The target was cofilin 2.

Target sequence: ASGVTVNDEVIKVFNDMKVRKSSTPEEIKKRKKAVLFCLSDDKKQIIVEESKQILVGDIGDTVEDPYTAFVKLLPLNDCRYALYDATYETKESKKEDLVFIFWAPESAPLKSKMIYASSKDAIKKKFTGIKHEWQVNGLDDIKDRSTLGEKLGGNVVVSLEGKPL

Starting antibody Fv, with the heavy chain (HC) and light chain (LC) each numbered sequentially: VH: EVQLVESGAEVKKPGSSVKVSCKASGYTFTNYHYHWVRQAPGQGLEWMGGINAGSGSAYYAQKFQGRVTITADESTSTAYMELSSLRSEDTAVYYCARSEHELPHLFDVWGQGTTVTVSS VL: QSALTQPASVSGSLGQSVTISCTGTSSNIGGGGEVSWYQQHPGKAPNLMIYEEYRASGVSNRFSGSKSGNTASLTISGLQAEDEADYYCSSEAGKYVVVFGGGTKLTVL

In silico complex, binder last:
């Protein structure tokens, strides 16, 4: 292993996003829609990146389109991991699935890309039951929400975040 | 697409020189260093030297100092290696490779190799 | 000859693990020189696999690197036929100085 550890708060955030507990309307507003994880300054841990999140309560208030807002959080010159709670529709039903994203843009330093690539399995092992993983290498790939639609369910997905595909 | 494409195979006589090119595409040429690594038939990899394409500053393995010249041309996004006073033991495949400025010793993208044969 | 010493060959059976050593001196690995590993299939250019303990993007987690004192090691677990190749270690040996090991041929039995 790379020796990089996963901070407990990362695991807590994942579990809170995955588990659908009975909740009050106020608790629902505080659920994370999207969150970023990064390396700590000493590069020894993966941590929750402060102020890099979207809450369910932000949607329809400060955030009009959560997917577009999520893409804007991604730095152009460094790697990140992310969790995005995608809301999508098929002709039959409305669904929600958690997507693990490895953001590795071409302009990120090689050392960063290698550290994140090597640490990916360690973080994935802590994300028990995650069904969708997506490695993204540039804005052109992630701006096209139809690509995420395909990963979620192929041709049966007709909308993502209320936008037709 | 990030890639390095080298010039074609060369057959040379002893005592002559060879100049191999390495054209970069898909990224900003001057943000990288370019290295030359050769491999004689059935032998291992041997680093010859490199150049910081941004500054134009070249550096060489001691074994090749005085015989090899490494240059970079920003206008064509091409690095060059010229090896003079060729001998039969210079018969090898010559690879170019790039590295980032902060990790100049780490070669993340390689050319396909150029075969240089030195025979009388 | 080579500034870094590797065994000329190693072999292992499908599914087993092998370790390839790379021993340097105080002027490179022993002096804190960073180590990288390259894989080369016949007729192909080398391909970056490992930088210190980190894997290049797309490299299987069956590959791992470690370093202690003058010696770096590449370990390949769960050997597969496609792992059959030549492997080279490389080390920083001072600013703007790079050295390679002599290479190790891995045979998968």
């Amino acid at each position: 292993a790379s020796g990089v550890t996963v901070n407990d708060e990362v695991i807590k955030v994942f579990n809170d996003m995955k588990v659908r507990k009975s909740s009050t309307p106020e608790e629902i507003k505080k659920r994370k829609k999207a969150v970023l994880f990064c390396l700590s300054d000493d590069k020894k841990q993966i941590i929750v990146e402060e102020s890099k999140q979207i809450l369910v309560g932000d949607i329809g208030d400060t955030v009009e389109d959560p997917y577009t807002a999520f893409v804007k959080l991604l730095p152009l010159n460094d790697c990140r991991y992310a969790l995005y709670d995608a809301t999508y529709e098929t002709k039959e039903s409305k669904k929600e699935d958690l997507v693990f994203i490895f953001w590795a843009p071409e302009s990120a330093p090689l050392k960063s890309k290698m550290i994140y690539a090597s640490s990916k399995d360690a973080i994935k092992k802590k994300f028990t039951g995650i069904k969708h993983e997506w490695q993204v290498n540039g804005l052109d790939d992630i701006k096209d929400r139809s690509t995420l639609g395909e990963k979620l369910g192929g041709n049966v997905v007709v909308s993502l975040e209320g936008k037709p595909l | 697409e990030v890639q390095l494409v080298e010039s074609g195979a060369e057959v040379k006589k002893p005592g002559s020189s060879v100049k191999v090119s390495c054209k970069a595409s898909g990224y900003t040429f001057t943000n990288y260093h370019y290295h030359w690594v050769r491999q004689a038939p059935g032998q291992g990899l041997e680093w010859m030297g490199g150049i910081n394409a941004g500054s134009g500053s070249a550096y060489y393995a001691q074994k090749f100092q005085g015989r090899v010249t490494i240059t970079a041309d920003e206008s064509t996004s091409t690095a060059y290696m010229e090896l003079s006073s060729l001998r039969s033991e210079d018969t090898a495949v010559y690879y170019c490779a790039r590295s980032e400025h902060e990790l100049p010793h780490l070669f993340d993208v390689w050319g396909q190799g150029t075969t240089v044969t030195v025979s009388s | 000859q080579s500034a870094l010493t590797q065994p000329a060959s190693v072999s292992g059976s499908l599914g087993q693990s092998v370790t390839i050593s790379c021993t340097g001196t105080s002027s490179n690995i022993g002096g804190g020189g960073e180590v990288s590993w390259y894989q080369q299939h016949p007729g192909k250019a080398p391909n970056l696999m490992i930088y210190e303990e980190y894997r290049a993007s797309g490299v299987s987690n069956r590959f791992s690197g470690s370093k202690s004192g003058n010696t770096a090691s590449l370990t390949i677990s769960g050997l597969q036929a496609e792992d059959e190749a030549d492997y080279y270690c490389s080390s920083e040996a001072g600013k703007y100085v790079v050295v390679f090991g002599g290479g190790t041929k891995l045979t998968v039995l």

All structures and binding effects described here were predicted by computation, and none was measured.

## HC Leu106Tyr

With HC Leu106Tyr present, the binder's predicted hold on the target loosened greatly. The original leucine, in CDR-H3, rested against target Leu110, pairing two aliphatic side chains. The candidate could not be placed reliably on the target, so its contacts were unknown, although a bulky ring may have been hard to accommodate there. The starting design remained the baseline.

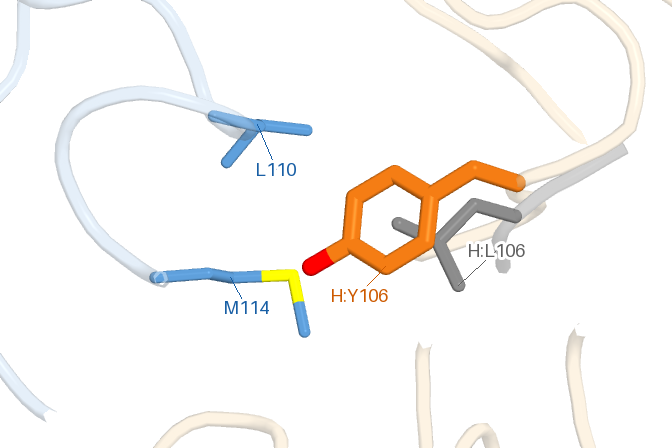
HC Leu106Tyr beside target Leu110 and Met114, with the old side chain in gray, the new one in orange and target residues in blue. These views use one predicted model apiece and draw its polar contacts as dashes; a bond that most other predictions lack is treated as absent in the text.

## HC Leu106Met + LC Ala56Ser

Modelled engagement of the target by the HC Leu106Met + LC Ala56Ser candidate waned sharply. In the baseline, HC Leu106 met target Leu110, while LC Ala56 in CDR-L2 only grazed target Met114. A longer, more flexible chain and an added hydroxyl could each have suited these nonpolar neighbours poorly. However, no dependable complex emerged and neither mutation was isolated. Both were discarded.

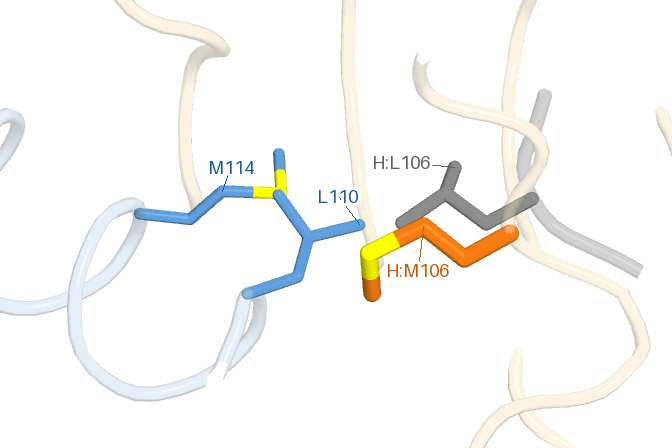
HC Leu106Met near target Leu110 and Met114.

## LC Arg55Asn

Mutated by LC Arg55Asn, the binder was predicted to bind less strongly. This CDR-L2 arginine had formed a salt bridge with target Asp121 and hydrogen bonds with target Ser118, one through its own backbone. Short, neutral asparagine could not supply the charge pairing, but its placement was too uncertain to establish the cause of the decline. Arginine was retained.

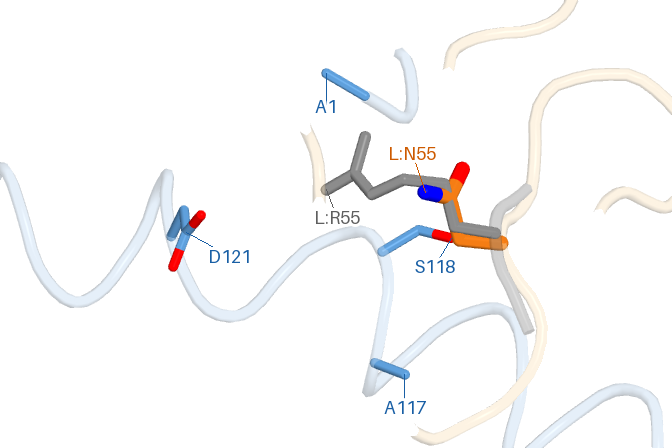
LC Arg55Asn with target Ala117, Ser118 and Asp121.

## LC Tyr54Arg

Once LC Tyr54Arg was introduced, the computed hold on cofilin became far weaker. The CDR-L2 tyrosine had lain against target Ser2 and the helical residues Met114, Ile115 and Ser118. No trustworthy arrangement was obtained with arginine, whose charge was plausibly a poor match for this partly hydrophobic patch. The baseline was unchanged.

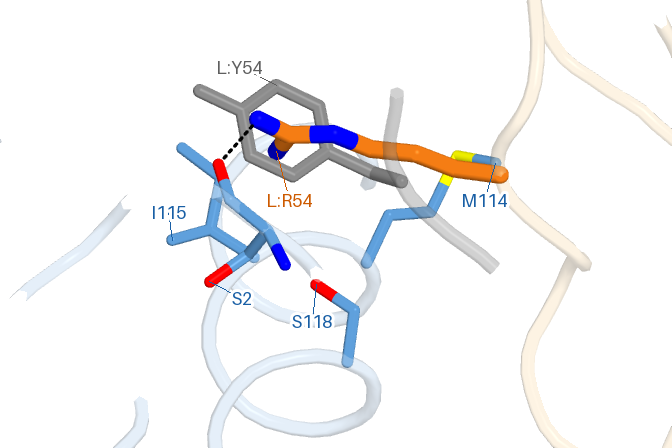
LC Tyr54Arg among target Ser2, Met114, Ile115 and Ser118.

## LC Tyr54Trp

Predicted engagement by the LC Tyr54Trp candidate persisted essentially unchanged. Tryptophan preserved the contacts with target Met114, Ile115 and Ser118, and exchanged the one with Ser2 for one with Lys111. The patch apparently accepted a larger aromatic group without rewarding the extra size, and the mutation was not adopted.

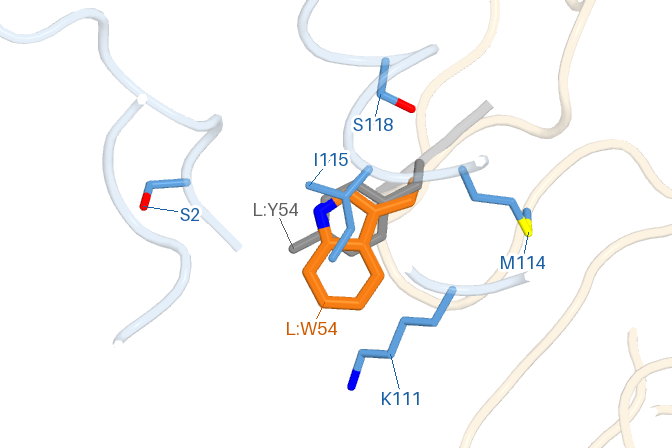
LC Tyr54Trp with target Ser2, Lys111, Met114, Ile115 and Ser118.

## HC Asp108Leu

When given HC Asp108Leu, the binder was expected to bind far less strongly. The CDR-H3 aspartate had sat against target Leu110, a seemingly natural partner for leucine, yet the candidate yielded no reliable bound structure. The contacts did not explain the loss, and aspartate was kept.

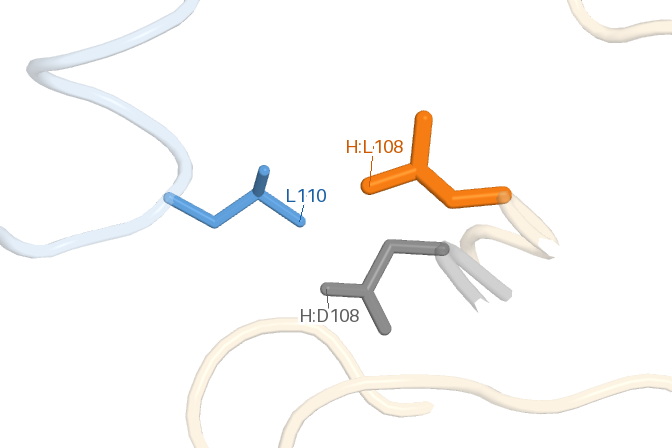
HC Asp108Leu next to target Leu110.

## HC Leu106Val + LC Tyr54Leu

With HC Leu106Val + LC Tyr54Leu in place, the modelled hold tightened. The shorter HC Val106 only brushed target Leu110. LC Leu54 maintained contact with target Ser2, Met114 and Ile115 but not Ser118, and framework residue LC Leu48 lost its contact with target Met114.

These reduced contacts did not account for the gain. Leucine may have fitted the nonpolar part of the helix well, or compact valine may have suited CDR-H3, but neither could be credited separately. The pair was carried forward as the new baseline.

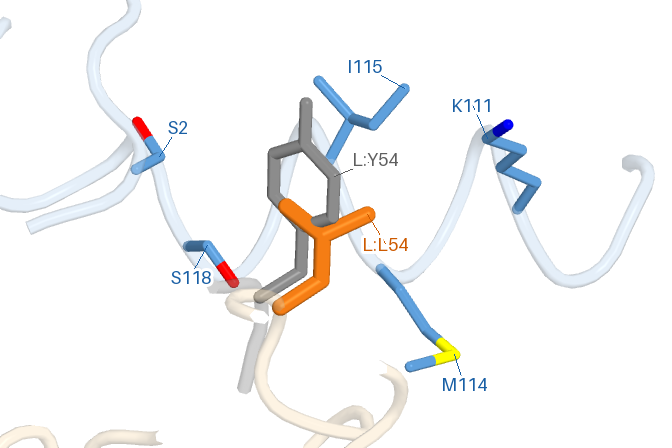
LC Tyr54Leu alongside target Ser2, Lys111, Met114, Ile115 and Ser118.

## HC Glu100Asp

Computed engagement by the HC Glu100Asp candidate intensified. The CDR-H3 glutamate had leaned on target Pro109 and Leu110 and hydrogen bonded to the Leu110 backbone. Aspartate, one methylene shorter, kept only the hydrogen bond. Elsewhere, HC Glu102 gained contact with target Lys111, HC Val106 settled against target Leu110, and LC Leu48 returned to target Met114. Making the same bond with a shorter side chain may have drawn the surrounding surfaces together. The mutation joined the baseline.

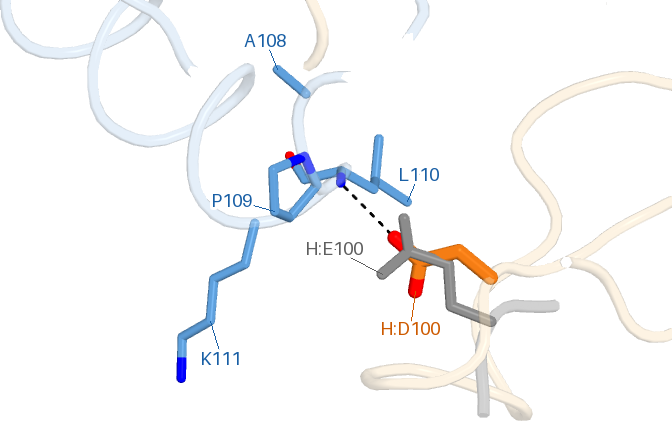
HC Glu100Asp beside target Ala108, Pro109, Leu110 and Lys111.

## HC Glu102Pro

Altered by HC Glu102Pro, the binder was predicted to bind much less strongly. The CDR-H3 glutamate had lain against target Lys111. With proline, the binder shifted on the target, and the new residue met target Val4, Lys43 and Ile115 and formed a hydrogen bond between its backbone and that of target Gly3. Proline's constrained ring may have reshaped the loop at a cost these new contacts could not repay. The mutation was rejected.

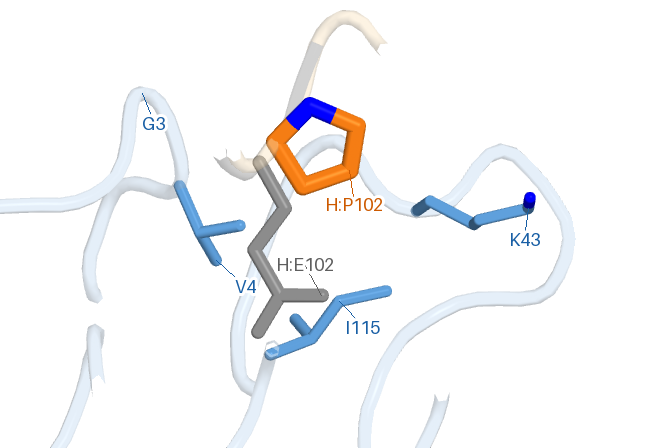
HC Glu102Pro with target Gly3, Val4, Lys43 and Ile115, the previous binder superimposed on the new pose.

## LC Arg55Val

In the presence of LC Arg55Val, the predicted hold stayed about the same. Valine gave up the salt bridge to target Asp121 and the hydrogen bond to the target Ser118 backbone. It still bonded to Ser118 through its own backbone, however, and nestled against target Ala117 and Ser118. The charge thus appeared dispensable when packing could compensate. The baseline kept arginine.

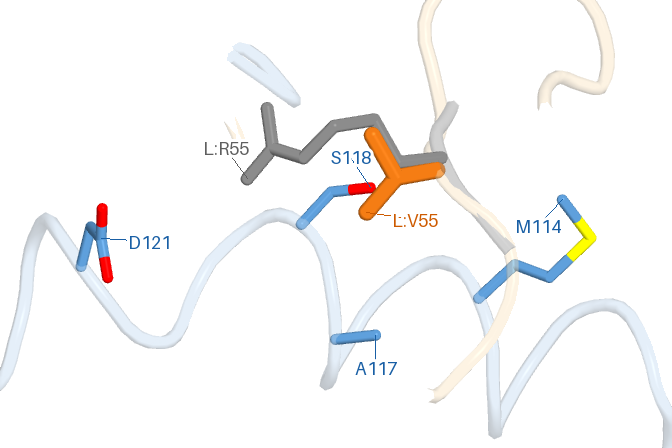
LC Arg55Val near target Met114, Ala117, Ser118 and Asp121.

## LC Ala56Leu

Modelled engagement by the LC Ala56Leu candidate was little changed. Whereas alanine had only skimmed target Met114 and Ala117, leucine made fuller contact with Met114, but neighbouring LC Arg55 lost its salt bridge to target Asp121. The two effects may have offset each other, and alanine was retained.

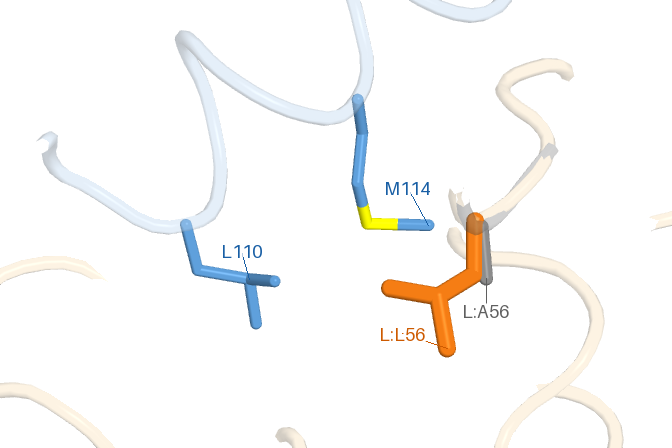
LC Ala56Leu with target Leu110 and Met114.

## LC Ser57Ile

Carrying LC Ser57Ile, the binder was expected to bind more strongly. This CDR-L2 serine had hydrogen bonded to target Gln135, whereas isoleucine lay against target Phe102, on a strand, and Lys113, on a helix. LC Leu48 also reached target Leu110, and LC Arg55 gained a hydrogen bond to the backbone of target Ala117. Covering an aromatic ring and, presumably, the lysine's hydrocarbon stem seemed worth more than a polar bond for which water could compete. The mutation entered the baseline.

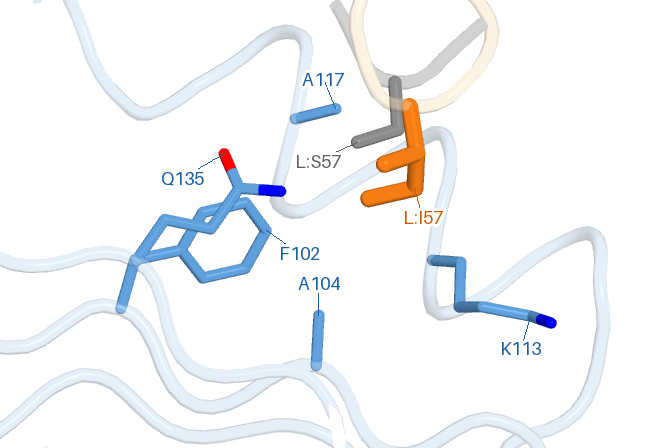
LC Ser57Ile among target Phe102, Ala104, Lys113, Ala117 and Gln135.

## HC Leu103Gln

With HC Leu103Gln present, the computed hold loosened. Both side chains at this CDR-H3 position touched target Lys111, but contacts between HC Glu102 and that lysine, and between LC Leu48 and target Leu110, disappeared. A new contact from HC Asp100 to Leu110 evidently did not compensate. A polar amide may have matched the lysine's aliphatic portion less well than leucine, which was kept.

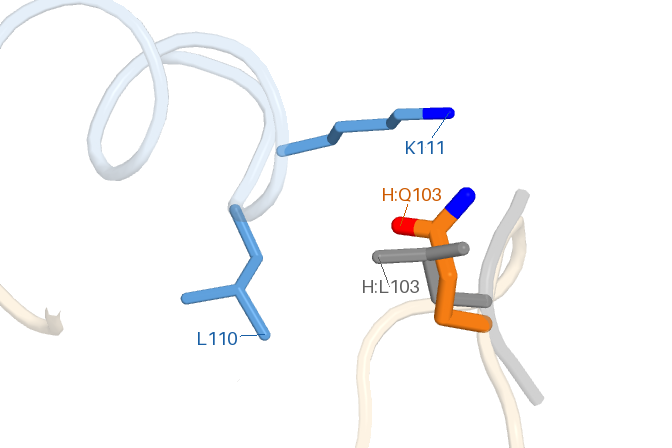
HC Leu103Gln beside target Leu110 and Lys111.

## HC Asp108Leu on the later baseline

Predicted engagement waned when HC Asp108Leu was applied to this baseline. Leucine contacted target Leu110 as aspartate had, and HC Arg98 gained a salt bridge with target Glu106. However, LC Leu48 parted from target Leu110 and LC Tyr51 from target Lys111. A decline in both backgrounds suggested that aspartate helped position CDR-H3 and the adjacent light chain, and it was again retained.

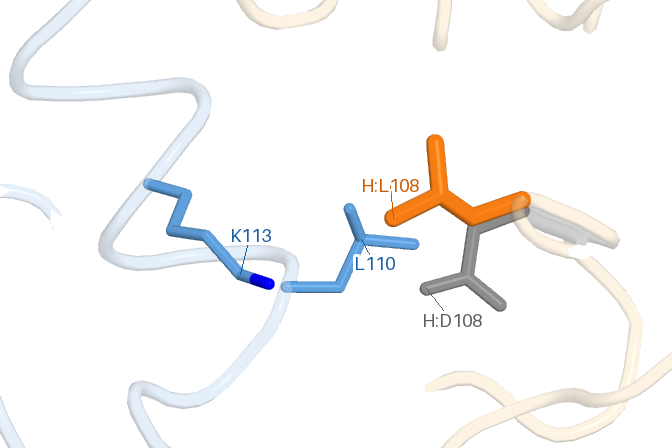
HC Asp108Leu with target Leu110 and Lys113.

## LC Arg55Pro

Mutated by LC Arg55Pro, the binder was modelled to bind less strongly. Arginine's salt bridge with target Asp121 and hydrogen bonds with target Ala117 and Ser118 gave way to glancing contacts with Met114 and Ser118. LC Leu48 lost target Leu110 and Met114, and LC Ile57 lost target Phe102, although HC Arg98 formed a salt bridge with target Glu106. Unlike the tolerated valine, proline has no backbone amide hydrogen and tightly restricts the loop, either of which could have cost the bond to Ser118. The mutation was discarded.

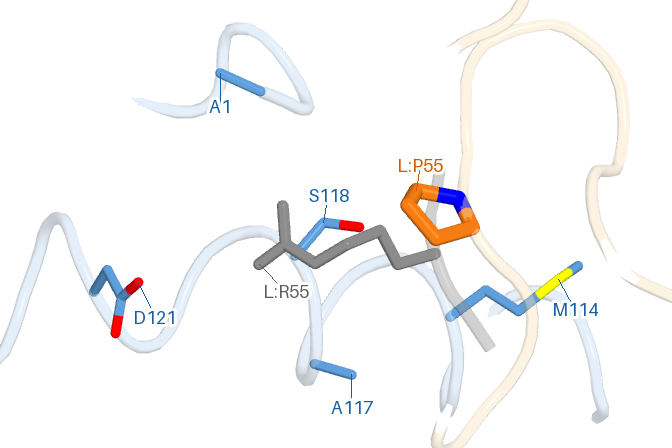
LC Arg55Pro near target Met114, Ala117, Ser118 and Asp121.

## The final design and the target's preferences

The best candidate carried HC Glu100Asp + HC Leu106Val + LC Tyr54Leu + LC Ser57Ile. Its predicted binding was far better than that of the starting design, and its interface was modelled with confidence.

Final sequence: VH: EVQLVESGAEVKKPGSSVKVSCKASGYTFTNYHYHWVRQAPGQGLEWMGGINAGSGSAYYAQKFQGRVTITADESTSTAYMELSSLRSEDTAVYYCARSDHELPHVFDVWGQGTTVTVSS VL: QSALTQPASVSGSLGQSVTISCTGTSSNIGGGGEVSWYQQHPGKAPNLMIYEELRAIGVSNRFSGSKSGNTASLTISGLQAEDEADYYCSSEAGKYVVVFGGGTKLTVL

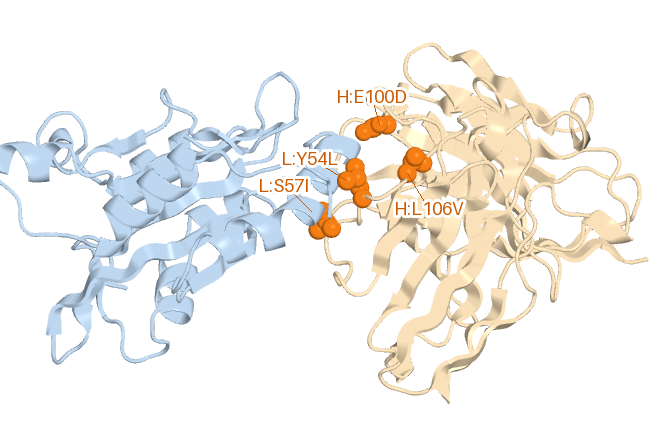
The whole final complex, with the target in pale blue, the binder in pale orange and side chains that differ from the start as orange spheres.

The modelled interface centred on the target's helical surface from Leu110 to Asp121, held by CDR-H3, CDR-L2 and framework residues including LC Leu48, Tyr51 and Asn61. Around target Leu110 and Lys111, the predictions favoured a short hydrogen bond acceptor, aspartate, at HC position 100, and the retention of HC Glu102, Leu103 and Asp108. Compact valine at HC position 106 was supported only jointly with LC Leu54.

In the light chain, they favoured an uncharged, hydrophobic side chain at position 54 over target Met114 and Ile115, and isoleucine at 57 against target Phe102 and Lys113. LC position 55 accepted arginine or valine, both of which preserved the backbone hydrogen bond to target Ser118, while extra bulk at LC 54 or 56 brought no benefit. The predictions argued against proline at HC 102 or LC 55, asparagine at LC 55, arginine at LC 54, glutamine at HC 103, leucine at HC 108, and tyrosine or possibly methionine at HC 106.